# Side-chain replacements in a minibinder for a Sphingomonas DUF306 protein

The target was a DUF306 domain-containing protein from Sphingomonas.

Target sequence: MRALALWSLVLLAGCSSEPPPAPQPTTSPTPTPRPTPSPRALKPGELPTPELDGATPLAGDWRYQASASGSAVRYESNGGASFTVRCDPQARRIIFGHPGQGRTIRLYVADAAATFPTQTVDGAAEAAVTTGQTFLDALARADTIGLQVDDGAVAQLPGDKAIGTVVQGCRPGLR

Starting binder: QGYIRPSPRFLRRLAEREGEKLRTFEQFYRYLQRYFGVAYSPREREELRAYFRYFLRLYRERR

The predicted pose of the binder on its target:
């Protein structure tokens, strides 16, 4: 009564690794971008207003450029976002610019939101506005500016006093 | 030019200063047209009715 050794049966353990080494995952888990939320329906009595909250903060800088033919200020972010406010003195217009595609530029400040249709100019989306627009004054005073191209994400930019310099320099009384 | 919409902050200040004068949507609408220097499309005009209802609510809540 001692057949326990028969368990050692001879199992041909050597052929156990028939499968190749476990395959590595064929797809690396890439962080899936969070889905953009759909525009939510307004609650009863809720105002259809622009939103500055929930915008992704940007690190970046405003750079001012003066010239005899007009002035401009450009925001450049670390994420590659760019936004330009320039004077076109011949047209007597302020030009909002975004390098890239877009049919609208939306700007959000504390007192107002504005939506500007754009045209493509040299591969950039540009919107021209008259220098007398009161929104330009609200923009020049803003501490924070929301920028949205089409239905994209709202980027928050710091305000900058150079915006007011460009705007005022484009108005007739300052030339 | 552009579609310029007042913020809730602007509407609160407007209700405080002009709430007695801006009693109809047409008066409110014309005020915004003059203030922002814009012409609104028919679709934009209809959206501004919601802004007017909110403005009236702010005015009532003052008093």
């Amino acid at each position: 009564m001692r057949a326990l050794a028969l368990w050692s049966l001879v199992l041909l353990a050597g052929c156990s690794s028939e499968p190749p080494p476990a395959p590595q995952p064929t797809t690396s888990p890439t962080p899936t971008p969070r889905p953009t939320p759909s525009p939510r329906a307004l609650k009863p009595g809720e105002l259809p207003t622009p939103e500055l909250d929930g915008a992704t903060p940007l690190a970046g800088d405003w750079r001012y450029q003066a010239s005899a033919s007009g002035s401009a200020v450009r925001y450049e972010s670390n994420g590659g976002a760019s936004f330009t406010v320039r004077c076109d003195p011949q047209a007597r217009r302020i030009i909002f610019g975004h390098p890239g595609q877009g049919r609208t530029i939306r700007l959000y400040v504390a007192d107002a939101a504005a939506t500007f249709p754009t045209q493509t100019v040299d591969g950039a989306a540009e919107a021209a506005v008259t220098t007398g627009q009161t929104f330009l004054d609200a923009l020049a005073r803003a501490d924070t500016i929301g920028l949205q191209v089409d239905d994209g994400a709202v980027a928050q930019l710091p305000g900058d006093k150079a915006i007011g310099t460009v705007v005022q320099g484009c108005r007739p009384g300052l030339r | 030019q552009g579609y310029i919409r007042p913020s809730p902050r602007f509407l609160r200040r407007l209700a405080e200063r002009e709430g007695e004068k801006l009693r109809t949507f047409e008066q409110f609408y014309r005020y915004l047209q003059r203030y922002f220097g814009v012409a609104y499309s028919p679709r934009e005009r209809e959206e501004l009715r919601a802004y007017f209802r909110y403005f009236l609510r702010l005015y009532r809540e003052r008093r």

Every structure and binding outcome here is a computational prediction, not a laboratory measurement.

## Y3E, S7I and F36N

The binder's Tyr3 made a backbone hydrogen bond with target Thr115, Ser7 hydrogen-bonded to the backbone of target Ala110 and Asp111, and Phe36 rested against target Ala112.

Binding-wise, this variant was predicted to be severely impaired relative to the starting design, and it had no reliable bound structure. Isoleucine lacks serine's hydroxyl and asparagine lacks phenylalanine's nonpolar ring, but no single replacement could be blamed.

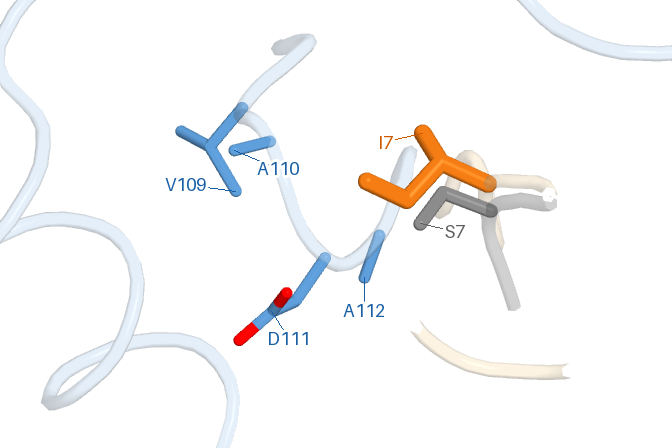
S7I overlaid on the earlier pose near target Ala110, Asp111 and Ala112, with the old side chain gray, the new one orange and target residues blue. Only one of the repeated predictions is pictured each time, with dashes for its possible hydrogen bonds; the text goes by what most predictions agree on, which may be fewer bonds.

## I4L, F36L and R57M

On the binder's short strand, Ile4 leaned on target Phe135. Binder Phe36 touched target Ala112, while Arg57, in the third helix, had no lasting contact.

Predicted affinity for the target after these replacements was sharply reduced, and the binder could not be placed with confidence. Both leucines were still hydrophobic, so shape may have mattered at those sites, although R57M could also have contributed.

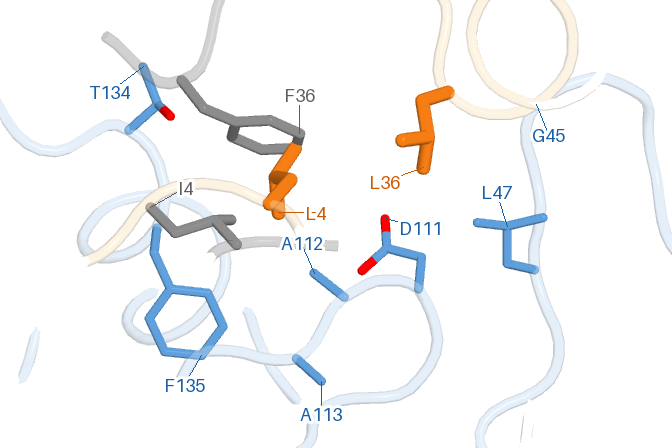
I4L and F36L with target Ala112, Thr134 and Phe135.

## Y3T, R5G and R9I

Binder Tyr3 and Arg5 paired their backbones with Thr115 and Ala113 on a target strand. Arg9, in the binder's first helix, formed a salt bridge with target Asp111.

The affinity prediction showed a steep decline from the best design so far, with no dependable pose. Flexible glycine may have loosened the strand, and isoleucine could not keep the salt bridge, but these effects were not separated.

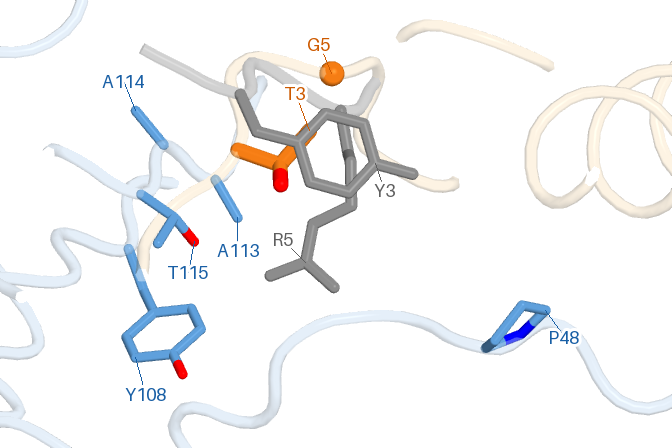
R5G and Y3T overlaid on the earlier pose beside target Ala113, Ala114 and Thr115.

## G2W

Gly2, just ahead of the binder's strand, only grazed target Thr115, Phe116 and Gln133.

G2W, compared with the best design so far, was predicted to reduce affinity greatly, and no convincing complex emerged. Tryptophan may have been too large for the space, or the chain may have needed glycine's flexibility to approach the target strand.

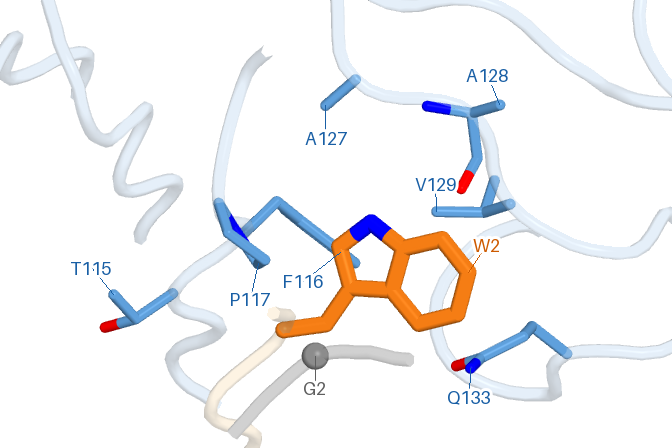
G2W overlaid on the earlier pose among target Thr115, Phe116, Pro117 and Gln133.

## V38I

Val38 lay in the loop between the binder's second and third helices and had no consistent contact with the target.

For the V38I variant, predicted binding deteriorated badly, and the binder's placement became uncertain. The contacts did not explain why one extra carbon should cost so much.

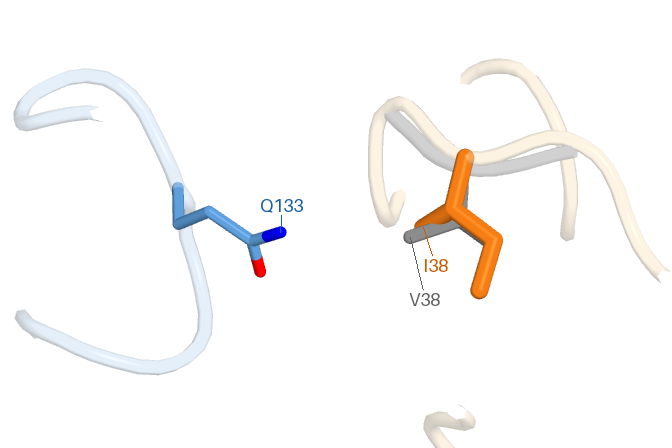
V38I overlaid on the earlier pose near target Gln133.

## Y3S, I4V and R9L

These replacements affected binder Tyr3, paired with target Thr115, Ile4, lying against target Phe135, and Arg9, salt-bridged to target Asp111.

In the model, binding was impaired, though less drastically than in the earlier variants. Ser3 kept the backbone bond and Val4 still reached Phe135, but Leu9 gave up the salt bridge and merely brushed target Ala110. That loss, or the smaller side chains on the strand, could have accounted for the decline.

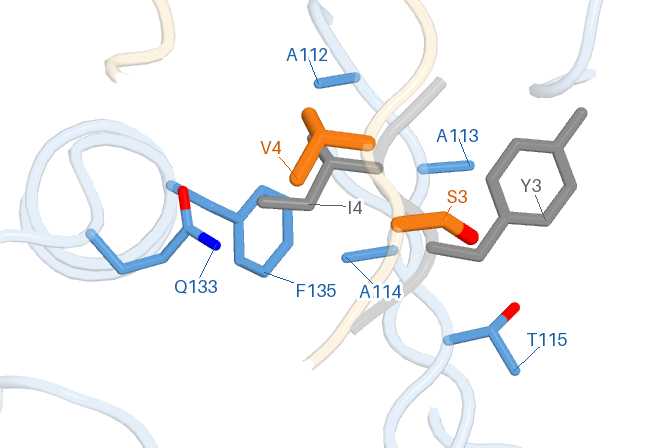
I4V and Y3S beside target Thr115, Gln133 and Phe135.

## Y35L, Y54D and R57L

Tyr35, in the binder's second helix, lightly touched target Thr134. Tyr54 and Arg57, in the third helix, made no persistent target contact.

Computed affinity after these replacements was much reduced, with no trustworthy pose. The sparse contacts offered little explanation, though removing two aromatic rings and adding aspartate, a poor helix former, may have unsettled the binder's fold.

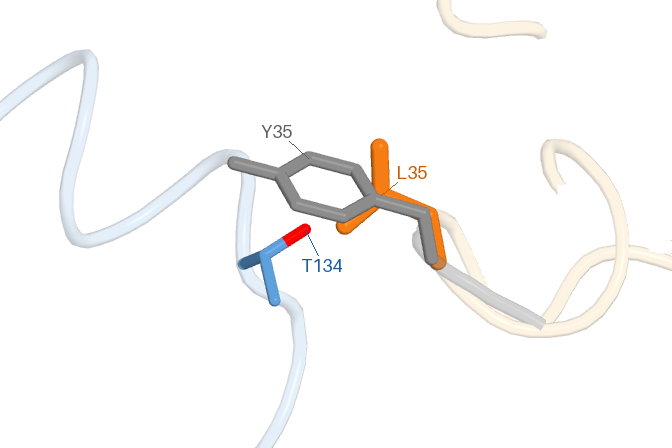
Y35L overlaid on the earlier pose beside target Thr134.

## F10N

Phe10, early in the binder's first helix, pressed its ring against Asp111 in a target loop.

The prediction for F10N was an improvement in affinity, making it the best design so far and the basis for the next variants. Asn10 still lay against Asp111 and added a hydrogen bond to its backbone. Binder Arg5 also gained packing against target Ala113 and Ala114. A small amide probably suited this polar loop better than a ring that could offer no such bond.

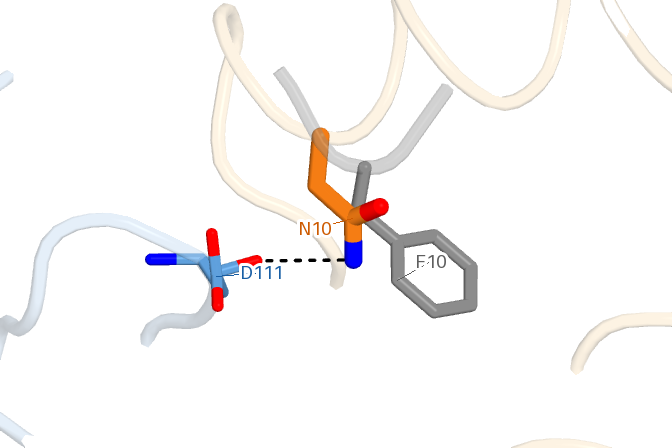
F10N next to target Asp111.

## Y3F, N10D and Y51F

Binder Tyr3 paired with target Thr115, and Asn10 bonded to the backbone of target Asp111. Tyr51, in the binder's third helix, now lay against target Leu47 and Pro48 and hydrogen-bonded to Thr49.

This combination was predicted to bind far more weakly than the best design so far, and it found no secure position. Asp10 would put a negative charge beside Asp111, while Phe51 would lack the hydroxyl to bond with Thr49. Either was a plausible cause.

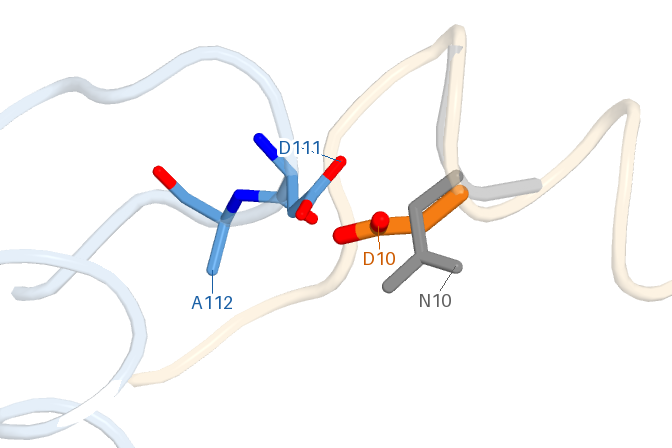
N10D overlaid on the earlier pose beside target Asp111 and Ala112.

## R5V

Besides its backbone pairing with target Ala113, binder Arg5 lay across Ala113 and Ala114 and hydrogen-bonded to target Thr49 and Thr115.

For the R5V variant, expected binding fell steeply, leaving the complex poorly defined. Valine favors strands, so the likelier problem was the loss of arginine's reach and polar tip. The earlier glycine at this position had lacked both as well.

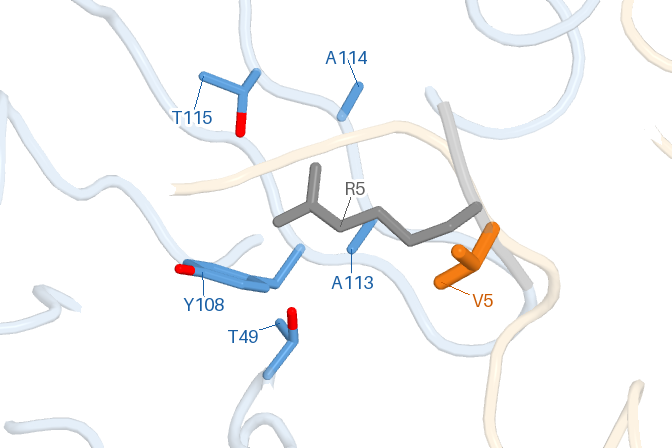
R5V overlaid on the earlier pose near target Thr49, Ala113, Ala114 and Thr115.

## I4Q, E47V and Y51W

Binder Ile4 nestled against target Gln133 and Phe135. Binder Glu47 and Tyr51 both touched target Pro48, with Tyr51 also meeting Leu47 and bonding to Thr49.

Binding-wise, the variant was modelled as heavily impaired, without a credible pose. Glutamine brought a polar group to a largely hydrophobic contact, and tryptophan may have crowded the target's proline-rich stretch. Neither was tested apart from E47V.

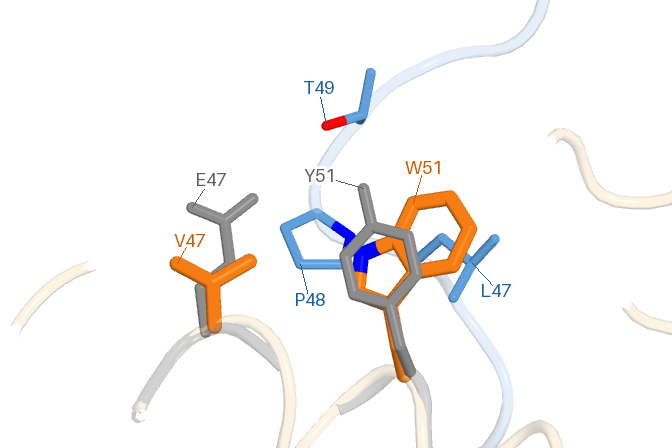
Y51W and E47V overlaid on the earlier pose beside target Leu47, Pro48 and Thr49.

## Y3F

This replacement removed only the hydroxyl of binder Tyr3, whose contact with target Thr115 ran through the backbone.

Predicted affinity after Y3F was essentially unchanged, and the F10N design remained the best so far. Phe3 kept the backbone bond, suggesting that the hydroxyl was dispensable. Elsewhere, binder Ser7 gained contact with target Ala112, binder Arg5 came close to the similarly charged target Arg106, and binder Arg13 lost its salt bridge to target Asp111.

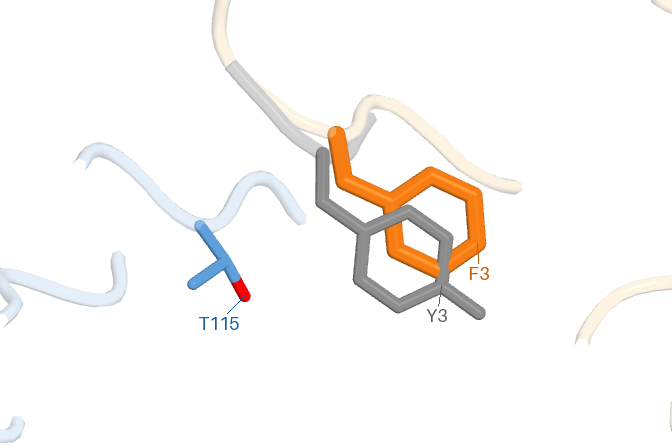
Y3F beside target Thr115.

## I4T

Binder Ile4 sat between the two paired positions of its strand, with its side chain against target Gln133 and Phe135.

The computed affinity marked a large decline from the best design so far, and the binding arrangement was no longer reliable. Threonine is branched like isoleucine, but smaller and polar. The similarly sized valine had kept the Phe135 contact, so this site probably needed a nonpolar surface.

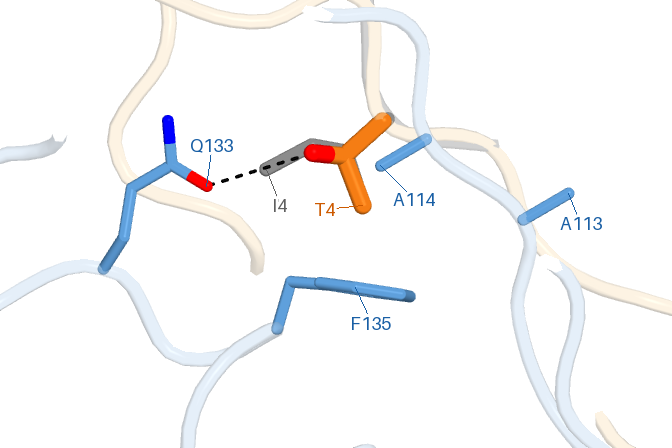
I4T with target Ala113, Ala114, Gln133 and Phe135.

## Y3R, R13M and Y54W

Binder Tyr3 paired with target Thr115, and Arg13 formed a salt bridge with target Asp111. In the best design so far, binder Tyr54 rested on target Gly45 and Leu47.

Together, the replacements were predicted to reduce affinity sharply, and no well-supported complex formed. Arg3 may have been repelled by the nearby target Arg106, or Trp54 may have been too bulky. The missing salt bridge seemed a weaker explanation, since the Y3F variant had lost it at no evident cost.

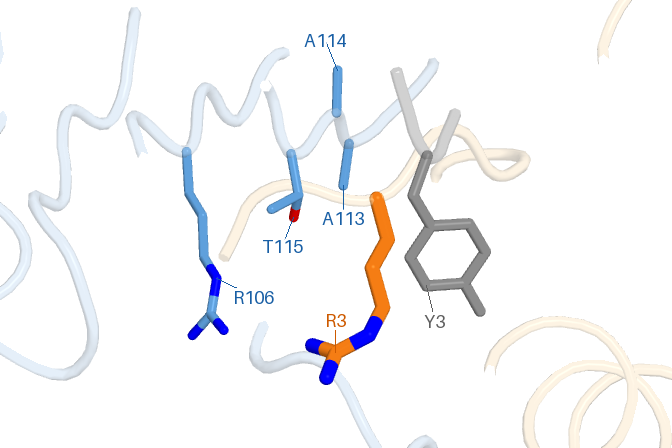
Y3R overlaid on the earlier pose near target Arg106 and Thr115.

## I4A, S7W and R9Y

Binder Ile4 touched target Gln133 and Phe135, and Ser7 bonded to the backbone of target Ala110 and Asp111. By this stage, binder Arg9 lay against Ala110 and no longer formed a salt bridge.

For this variant, modelled binding deteriorated greatly, with no clear docking position. Alanine probably left a gap beside Phe135, and tryptophan was unlikely to fit where serine had tucked into the loop. The share due to R9Y was unknown.

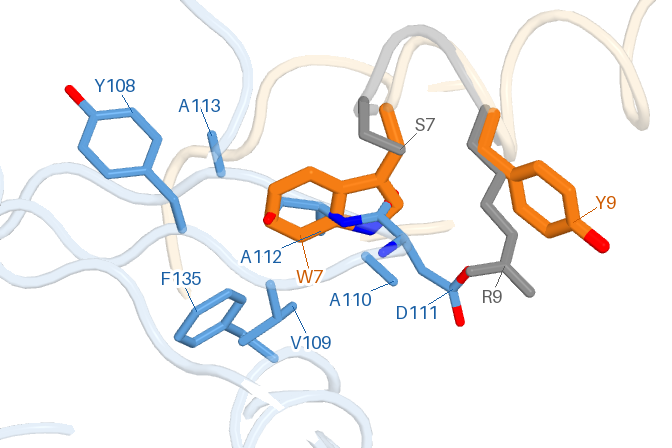
S7W and R9Y overlaid on the earlier pose around target Ala110, Asp111 and Ala112.

## Q1R, Y3F and S7K

Binder Gln1 now only skimmed target Pro117 and Ala128. Tyr3 paired with target Thr115, and Ser7 held the backbone of target Ala110 and Asp111.

Binding was predicted to be strongly impaired, and the pose was left in doubt. Y3F had been neutral alone, which pointed toward the other replacements. Lysine might seem a good partner for Asp111, but it probably could not reproduce serine's close backbone bonds. Q1R could not be ruled out.

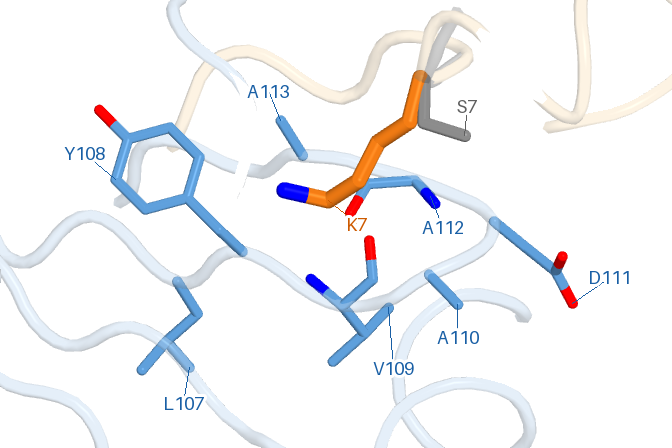
S7K overlaid on the earlier pose near target Val109, Ala110, Asp111 and Ala112.

## Y3F, R23Q and Y51H

Binder Tyr3 paired with target Thr115, while Arg23 sat in a loop with no stable target contact. Binder Tyr51 touched target Leu47 and Pro48 and bonded to Thr49.

Predicted affinity after these replacements improved, and all three were carried forward in the new best design so far.

His51 lost the Leu47 contact but kept Pro48 and the bond to Thr49. Phe3 stayed paired, and Gln23 made no lasting contact. Binder Ala50 now met target Leu42, and Ser7 met target Ala112. Binder Arg5 left target Ala114 and neared Arg106, while Arg13 lost its salt bridge. A compact, hydrogen-bonding ring at position 51 may have let the helix settle better, but its effect was not isolated from R23Q.

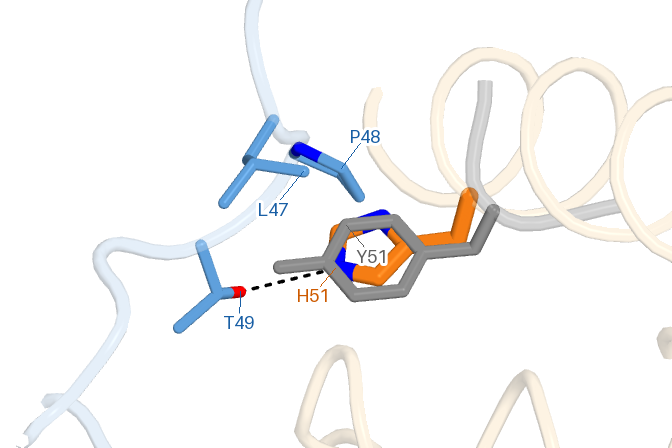
Y51H beside target Leu47, Pro48 and Thr49.

## R43A, A50R and R57H

All three positions lay along the binder's third helix. Arg43 grazed target Thr36 and Pro39, Ala50 touched target Leu42, and Arg57 brushed target Gly45.

The prediction again showed an affinity gain, so this variant became the best design so far. Arg50 kept the Leu42 contact, extended to target Pro39 and hydrogen-bonded to the backbone of target Arg40, despite their like charges. Ala43 only skimmed Thr36, and His57 had no regular contact. Arg50's longer reach was the most visible explanation, though removing the other two arginines may also have helped.

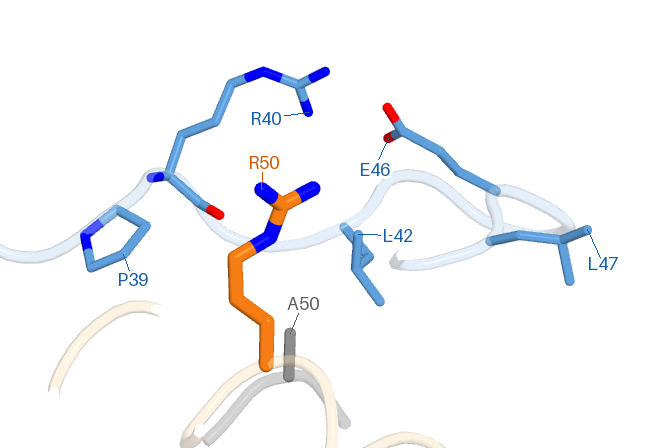
A50R among target Pro39, Arg40 and Leu42.

## N10P

Binder Asn10 lay against target Asp111 and hydrogen-bonded to its backbone.

N10P, compared with the best design so far, was predicted to reduce affinity greatly. It gave no believable pose and was not kept. Losing the hydrogen bond was probably only part of the reason, because the original phenylalanine had held a pose without it. Proline's rigid ring may also have distorted the start of the helix beside Ser7.

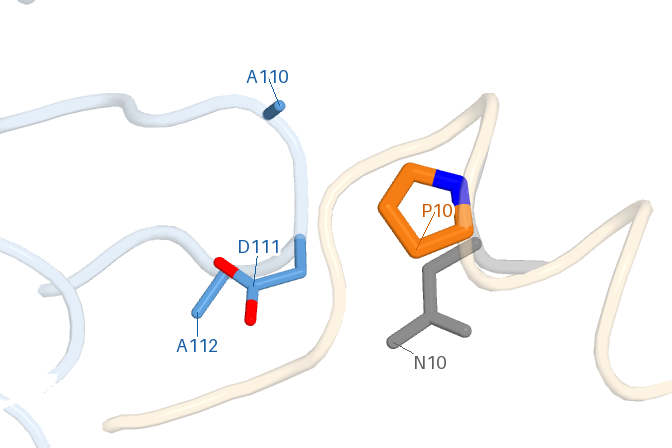
N10P near target Ala110, Asp111 and Ala112.

## The best design overall

The best design carried Y3F, F10N, R23Q, R43A, A50R, Y51H and R57H. It was predicted to bind far better than the starting design, with a confidently modelled interface.

Final binder: QGFIRPSPRNLRRLAEREGEKLQTFEQFYRYLQRYFGVAYSPAEREELRRHFRYFLHLYRERR

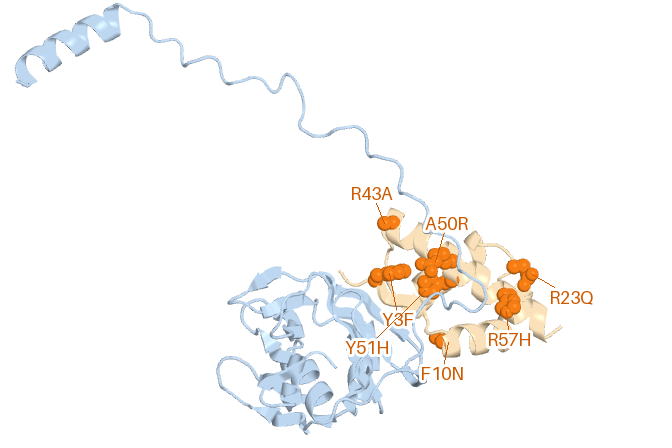
The whole final complex, with the target pale blue, the binder pale orange and the side chains that differ from the start as orange spheres.

## What this target wants from a binder

The predictions favored a short binder strand paired with target Ala113 and Thr115. Glycine was preferred to tryptophan at binder position 2, and either tyrosine or phenylalanine served at 3. Position 4 favored a branched, nonpolar isoleucine against target Phe135. Position 5 favored a long, polar arginine reaching target Thr49 and Thr115.

At the target's Ala110 to Ala112 loop, the models favored small hydrogen-bonding side chains directed at the backbone, namely binder Ser7 and Asn10. Binder Phe36 packed against target Ala112, and the best design did without salt bridges to Asp111.

Along the target's proline-rich stretch, the favored design placed binder Glu46 and Glu47 against Pro39, with Arg50 spanning Pro39, Arg40 and Leu42. Binder His51 bonded to target Thr49, while binder Pro8 and Tyr54 lay against target Leu47.

The clearest replacements to avoid, each predicted to be very costly alone, were G2W, I4T, R5V, N10P and the unexplained V38I. Larger residues at binder position 7, aspartate at 10, and phenylalanine or tryptophan at 51 also looked unfavorable, but they appeared only alongside other replacements.